The surface this nanobody covered lay where an exposed β-strand edge ran beside a helix, with hydrophobic side chains between them and charged ones around the rim. It belonged to a PqqD family protein from an unclassified Paenibacillus, and the sequence used may be just one domain of that protein.

Target sequence: MEGVVYPLPCTFHSNTNKIGAWPMILKQNMFVQLRIINKIKYLAINQHIFELDEVGELVWDSIDGATSLEAIVHRIADQYKMPSEEIHKDIASFVKDLEKYELVEVERE

Starting nanobody: EVQLVESGGGLVQAGGSLRLSCAASGSISRSYSVGWYRQAPGKQRVVVASIISALMKVYSNSVKGRFTISRDNAKNTVYLQMNSLKPEDTAVYYCWLEDDDDDEYWGQGTQVTVSS

The predicted pose of the binder on its target:
């Protein structure tokens, strides 16, 4: 792995927020640029372009500095009429990656 | 333990297209991240495109609009469609996978050479 250049989040491992701390509140990183081109939403930061699917967009739009991860999961599970456990695994993995790529920050109190 | 095997590299003229394939030796969970990195001569290996946790695709700015990553979970295969190729895309392309334990797996690489 030495000599391999990763996106910044891949090389930044110190004290990342633990996935599963569901009362945790997240907010979008202020440096993320949002673009909508031909009805497709793209996020840009750190020389990378992120394309979200439908569920990913709903999670992203729900990260507002006030809504808990638990509330986001329940809202999406209700909207898709799916078991919360199945949606929870996808969203937890996704949120971990959002933090890894610095797209979101933990809201400080 | 996952083994990754790349194929589809070769020599192509600028403006042409190639499709890379990466076959994995087992079921790839949809929560795993999969993707492609490349290393040009004398340069560091850098991300090209990846599928992160089934909900997000990541592209480097230099390839967005020209390259498309996709996966076929039934075949445990990841693809990189490369269009409008440029000489600066010349590199060894590596398949990459990160599992739920943050363990990384790499293929041996496939050479892509784009002539002007």
């Amino acid at each position: 792995m030495e000599g391999v250049v990763y996106p910044l989040p891949c090389t930044f491992h110190s004290n990342t927020n633990k996935i599963g701390a569901w009362p945790m509140i997240l907010k979008q990183n202020m440096f993320v640029q949002l673009r909508i081109i031909n009805k497709i939403k793209y996020l840009a930061i750190n020389q990378h372009i992120f394309e979200l699917d439908e569920v990913g967009e709903l999670v992203w739009d729900s990260i507002d500095g006030a809504t808990s991860l638990e509330a986001i999961v329940h809202r999406i599970a209700d909207q898709y009429k799916m078991p919360s456990e199945e949606i929870h695994k996808d969203i937890a993995s996704f949120v971990k990656d959002l933090e890894k790529y610095e797209l979101v920050e933990v809201e400080r109190e | 333990e996952v083994q990754l095997v790349e194929s589809g590299g070769g020599l192509v003229q600028a403006g042409g297209s190639l499709r890379l394939s990466c076959a994995a030796s087992g079921s790839i969970s949809r929560s795993y991240s999969v993707g492609w990195y490349r290393q040009a001569p004398g340069k560091q290996r850098v991300v090209v495109a990846s599928i992160i946790s089934a909900l997000m695709k990541v592209y480097s700015n230099s390839v967005k609009g020209r390259f498309t990553i996709s996966r076929d979970n039934a075949k445990n295969t990841v693809y990189l469609q490369m269009n409008s190729l440029k000489p600066e895309d010349t590199a060894v392309y590596y398949c990459w996978l990160e599992d739920d334990d943050d363990d990384e797996y790499w293929g041996q690489g496939t050479q892509v050479t784009v002539s002007s």

Every structure and outcome here reflects a computer prediction of the interface, with nothing measured at the bench. Residues are numbered sequentially along each chain, without an antibody numbering scheme.

In the starting model, the binder's CDR2 lay along the target's strand. Binder L55, K57, Y59 and the framework residue N61 made backbone hydrogen bonds with target D53, E51, I49 and Q47, respectively. Binder M56 pointed into the hydrophobic patch, while CDR3 met lysines on the helix. Each swap was made on the best design so far, the incumbent, and judged against it.

The first trial, K57M in CDR2, was disfavored by the calculation. Lysine and methionine made the same backbone hydrogen bond with target E51, so the contacts did not explain the drop. Losing a positive charge near that glutamate may have mattered, although no salt bridge had been seen.

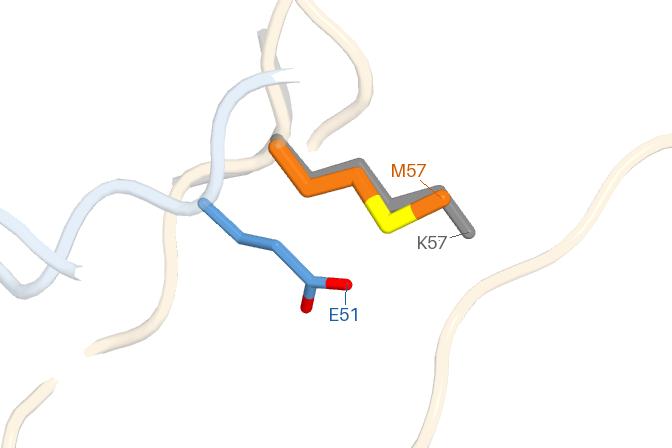
K57M beside target E51, with the old side chain in gray, the new one in orange and target residues in blue. In every panel, a dashed line is a polar contact in that particular model; only those that persist from model to model count as bonds in the text.

M56I, one position earlier, was strongly disfavored. The methionine had nestled among target F50, L52, F94, L98 and L103, whereas the isoleucine variant could not be placed on the target with confidence. Both residues are hydrophobic, so shape was the likely issue: methionine is long and flexible, while isoleucine branches close to the backbone and reaches less far.

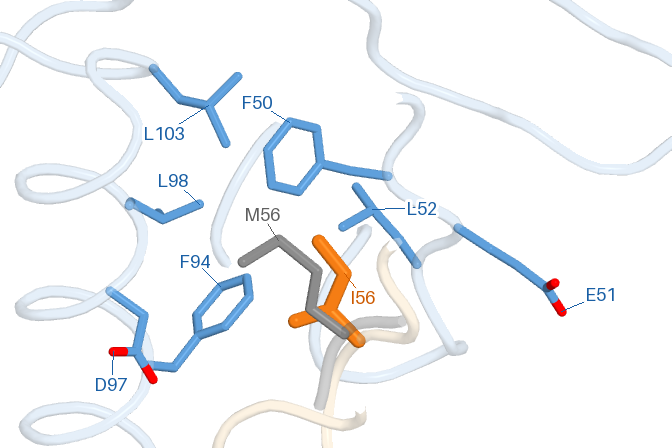
M56I among target F50, L52, F94, L98 and L103.

The calculation also came down heavily against E98W in CDR3. The glutamate had formed a salt bridge with target K100, while sitting near the like charge of target D97. Tryptophan replaced that charge with a bulky ring, and no reliable binding pose emerged to show what the ring did.

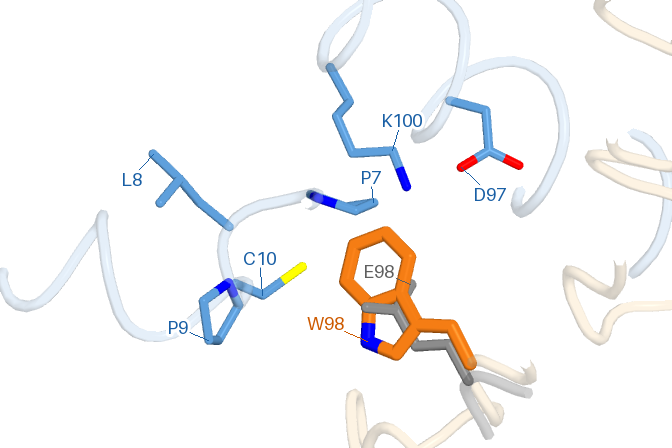
E98W with target D97, K100 and the stretch from P7 to C10.

V58E in CDR2 was favored and became the incumbent. Valine had rested against target H48 and F50; glutamate kept both contacts and added a hydrogen bond to H48. The pose shifted too, bringing binder I52 onto target F50 and taking binder V47 away from target H48. Glutamate plausibly suited this spot because its carbon stem could lie against the rings while its tip reached the histidine.

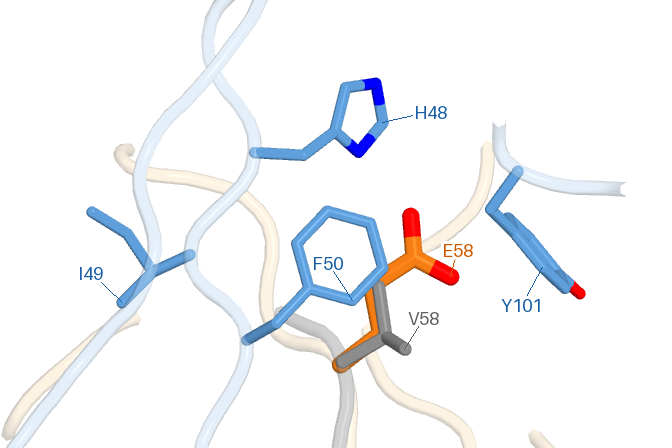
V58E beside target H48 and F50.

Shortening that side chain with E58D was disfavored. Aspartate still hydrogen-bonded to target H48 and touched H48 and F50, and binder V47 even regained its contact with H48. The contacts offered no clear cause, though the shorter reach may have made the same interactions less comfortable.

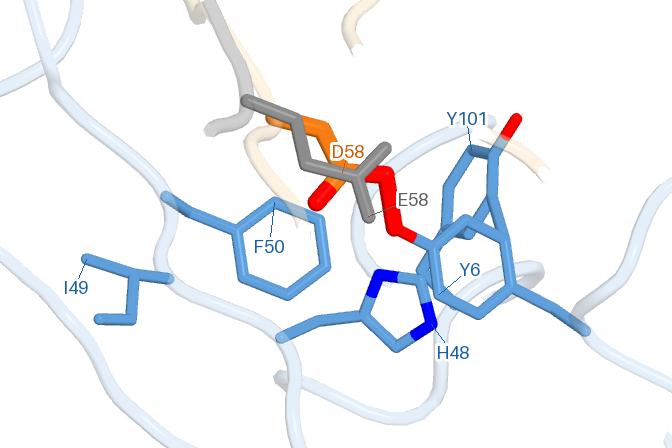
E58D with target H48, F50 and Y101.

I52R in CDR2 was likewise disfavored. Isoleucine had leaned on target F50, D97 and Y101. Arginine gave up F50 and gained a hydrogen bond to Y101, but brought its positive charge close to target K100. Elsewhere, binder E58 picked up target Y101 at the expense of its packing against H48, and binder M56 lost target L98 and L103. Charge repulsion and a less well seated methionine probably outweighed the gains.

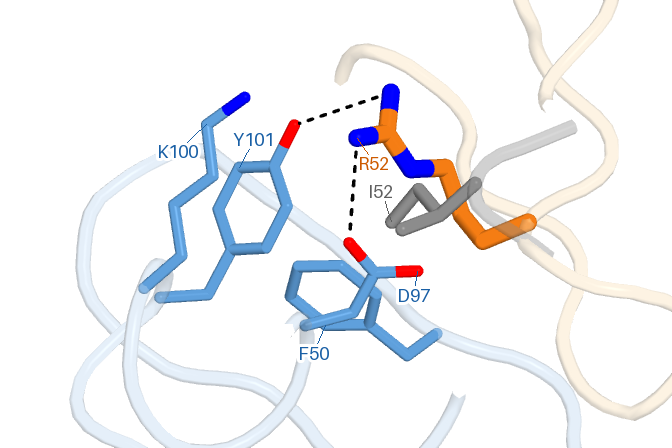
I52R among target F50, D97, K100 and Y101.

The calculation went against Y59S, also in CDR2. Serine preserved the backbone hydrogen bond with target I49, although binder E58 stopped packing against target H48. The tyrosine ring had made no evident target contact, so any benefit may have been indirect, perhaps through steadying the binder's own strand.

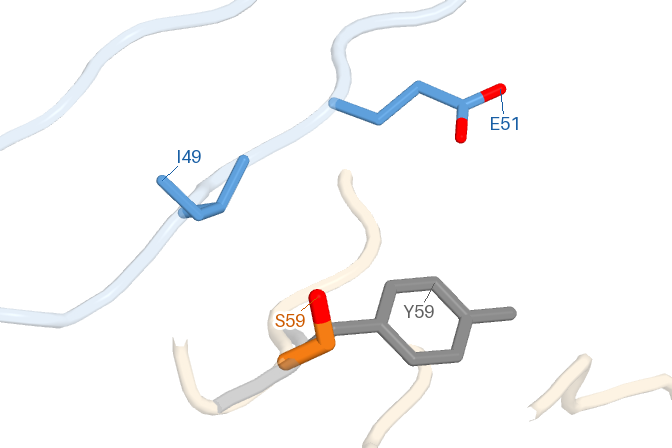
Y59S next to target I49 and E51.

E98W was then tried on the incumbent carrying V58E and was disfavored, though less severely than before. This time there was a pose to inspect: tryptophan lay against target K100 in place of the salt bridge, and binder E58 lost its packing with target H48. A ring against the lysine was apparently a poor substitute for a charged partner on this polar rim.

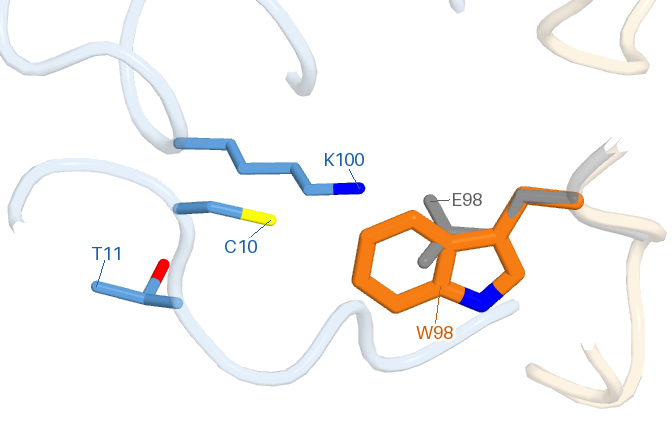
E98W near target C10, T11 and K100, with the old binder laid onto the new pose.

L55H in CDR2 was strongly favored and was carried forward alongside V58E. Leucine had made a backbone hydrogen bond with target D53 and touched D53, V55, G56 and F94. Histidine kept all of this except G56, reached target D90, and added hydrogen bonds to both aspartates. Its ring seemed well matched to a site that was partly greasy and partly acidic, offering a flat face for packing and nitrogens for hydrogen bonding. Binder M56 also gained contact with target D97. Binder E58 lost its packing against target H48 but kept the hydrogen bond, which suggests that this packing was dispensable.

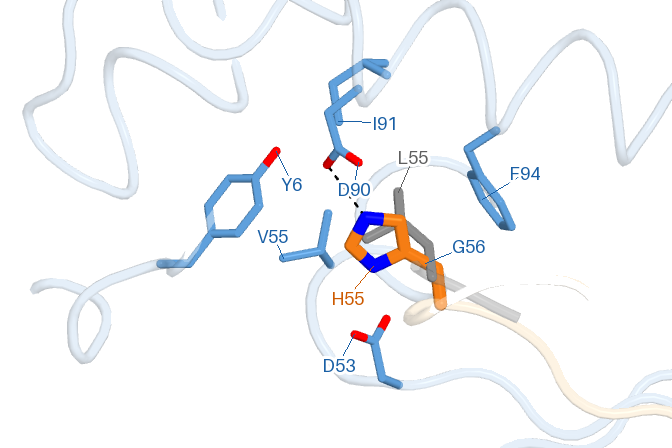
L55H among target D53, V55, D90 and F94.

S31D in CDR1 left the calculation essentially unmoved, so the incumbent stayed. Serine had only grazed target M1, and aspartate found no lasting partner. There had been little to lose.

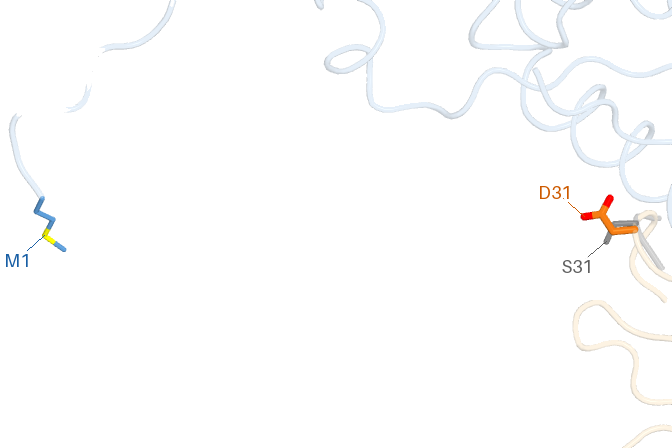
S31D near target M1.

Next door, R30I was neither favored nor disfavored. Arginine had rested against target E2, and isoleucine made no consistent contact. That touch on the target's N-terminal tail seemed to contribute little.

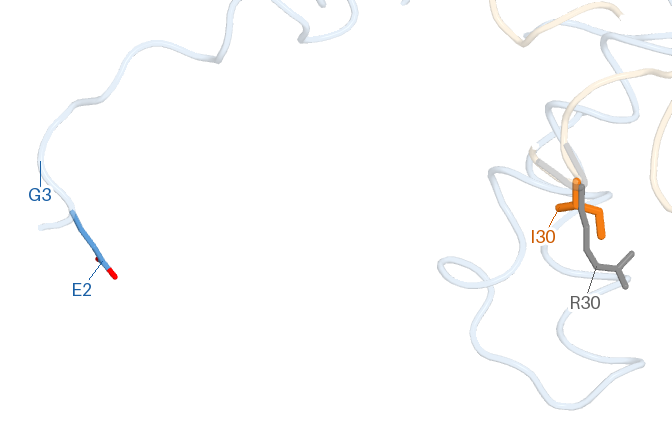
R30I near target E2 and G3.

S29L, also in CDR1, made no appreciable difference. Neither serine nor leucine settled against the target, so the added hydrophobic surface went unused.

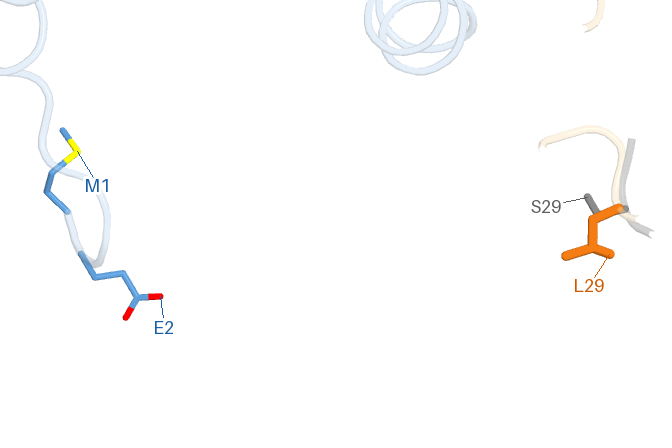
S29L with target M1 and E2.

E58Y was disfavored by the calculation. Like glutamate, tyrosine hydrogen-bonded to target H48 and touched F50, and it added packing against H48 and P7. The pose moved, however, drawing binder Y37 onto target V4 and Y6 and giving binder S31 a hydrogen bond with target S93. Binder Y59 and N61 lost their backbone bonds to target I49 and Q47, and binder M56 left target D97. The larger ring appeared to win new contacts by prying open one end of the strand pairing.

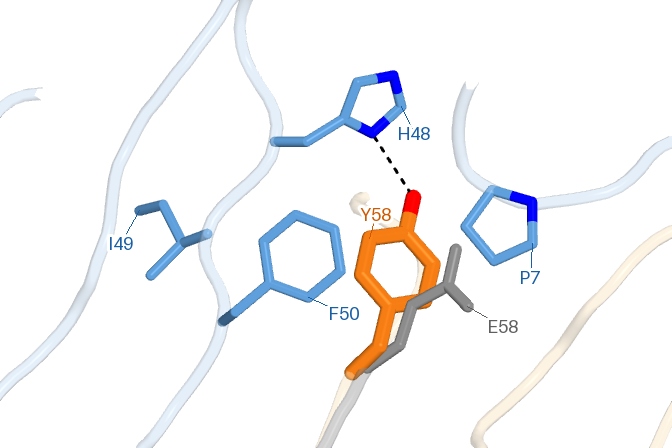
E58Y with target P7, H48 and F50, with the old binder laid onto the new pose.

With S31T, the verdict was about even. Threonine's extra methyl group accompanied a firmer contact with target M1 than serine had managed, but it brought no clear gain and was not kept.

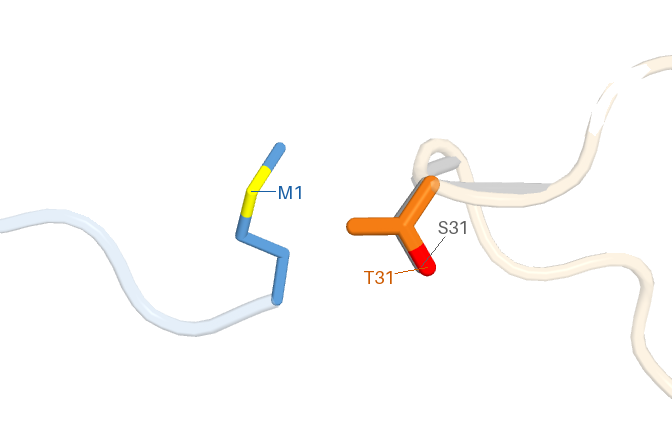
S31T beside target M1.

E58P was strongly disfavored. Where glutamate had hydrogen-bonded to target H48 and lain against F50, proline left the model without a dependable pose. Proline lacks a backbone NH and restricts the chain's shape, so it probably distorted the strand between binder K57 and Y59, both of which paired with the target.

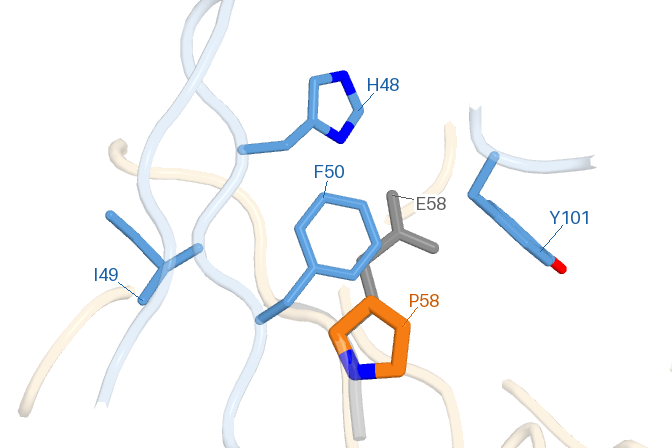
E58P near target H48 and F50, with the variant laid onto the earlier design's pose.

The charge reversal E98R came out roughly level with the incumbent and was not adopted. Glutamate's salt bridge to target K100 gave way to one between arginine and target D97. Arginine also hydrogen-bonded to target Y101 and lay against K100, despite their like charges. With an acid and a base side by side on the helix, either charge could apparently find a partner, which tryptophan could not do.

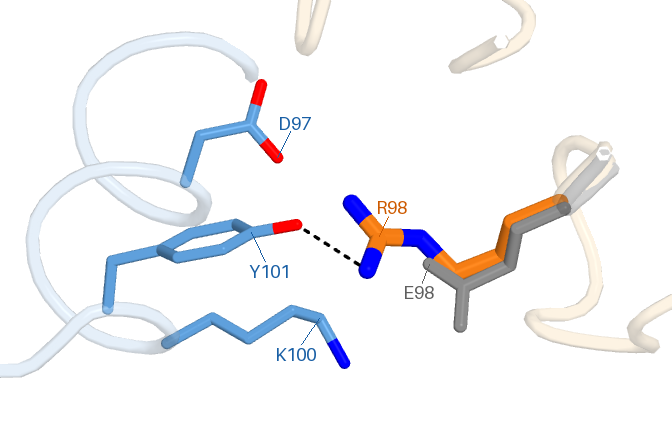
E98R among target D97, K100 and Y101.

The best design overall was L55H/V58E. The calculation favored it strongly over the start and predicted its interface with confidence.

Final nanobody: EVQLVESGGGLVQAGGSLRLSCAASGSISRSYSVGWYRQAPGKQRVVVASIISAHMKEYSNSVKGRFTISRDNAKNTVYLQMNSLKPEDTAVYYCWLEDDDDDEYWGQGTQVTVSS

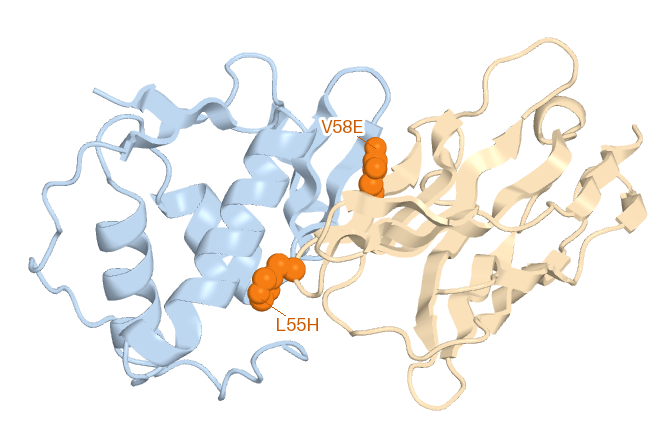
The final complex, with the target in pale blue, the binder in pale orange and the side chains that differ from the start as orange spheres.

For this target, the predictions favor a binder whose strand stays paired with the target's edge from Q47 to D53, through the backbones of binder positions 55, 57, 59 and 61. They favor a long, flexible hydrophobic side chain at binder 56, with methionine reaching toward target F50, L52, F94, L98 and L103. On either side they favor residues that both pack and hydrogen-bond: histidine at binder 55 for target D53, D90 and F94, and glutamate at binder 58 for target H48 and F50. Isoleucine at binder 52, lysine at 57 and tyrosine at 59 each did better than the one alternative tried, while binder 98 accepted either charge opposite target D97 and K100.

The predictions argue against isoleucine at binder 56, arginine at 52, tryptophan at 98, and a shorter acid, a bulky ring or proline at 58. The CDR1 swaps near the target's N-terminus changed little, and extra contacts were a poor trade when they came with a loosened strand pairing or a less buried methionine.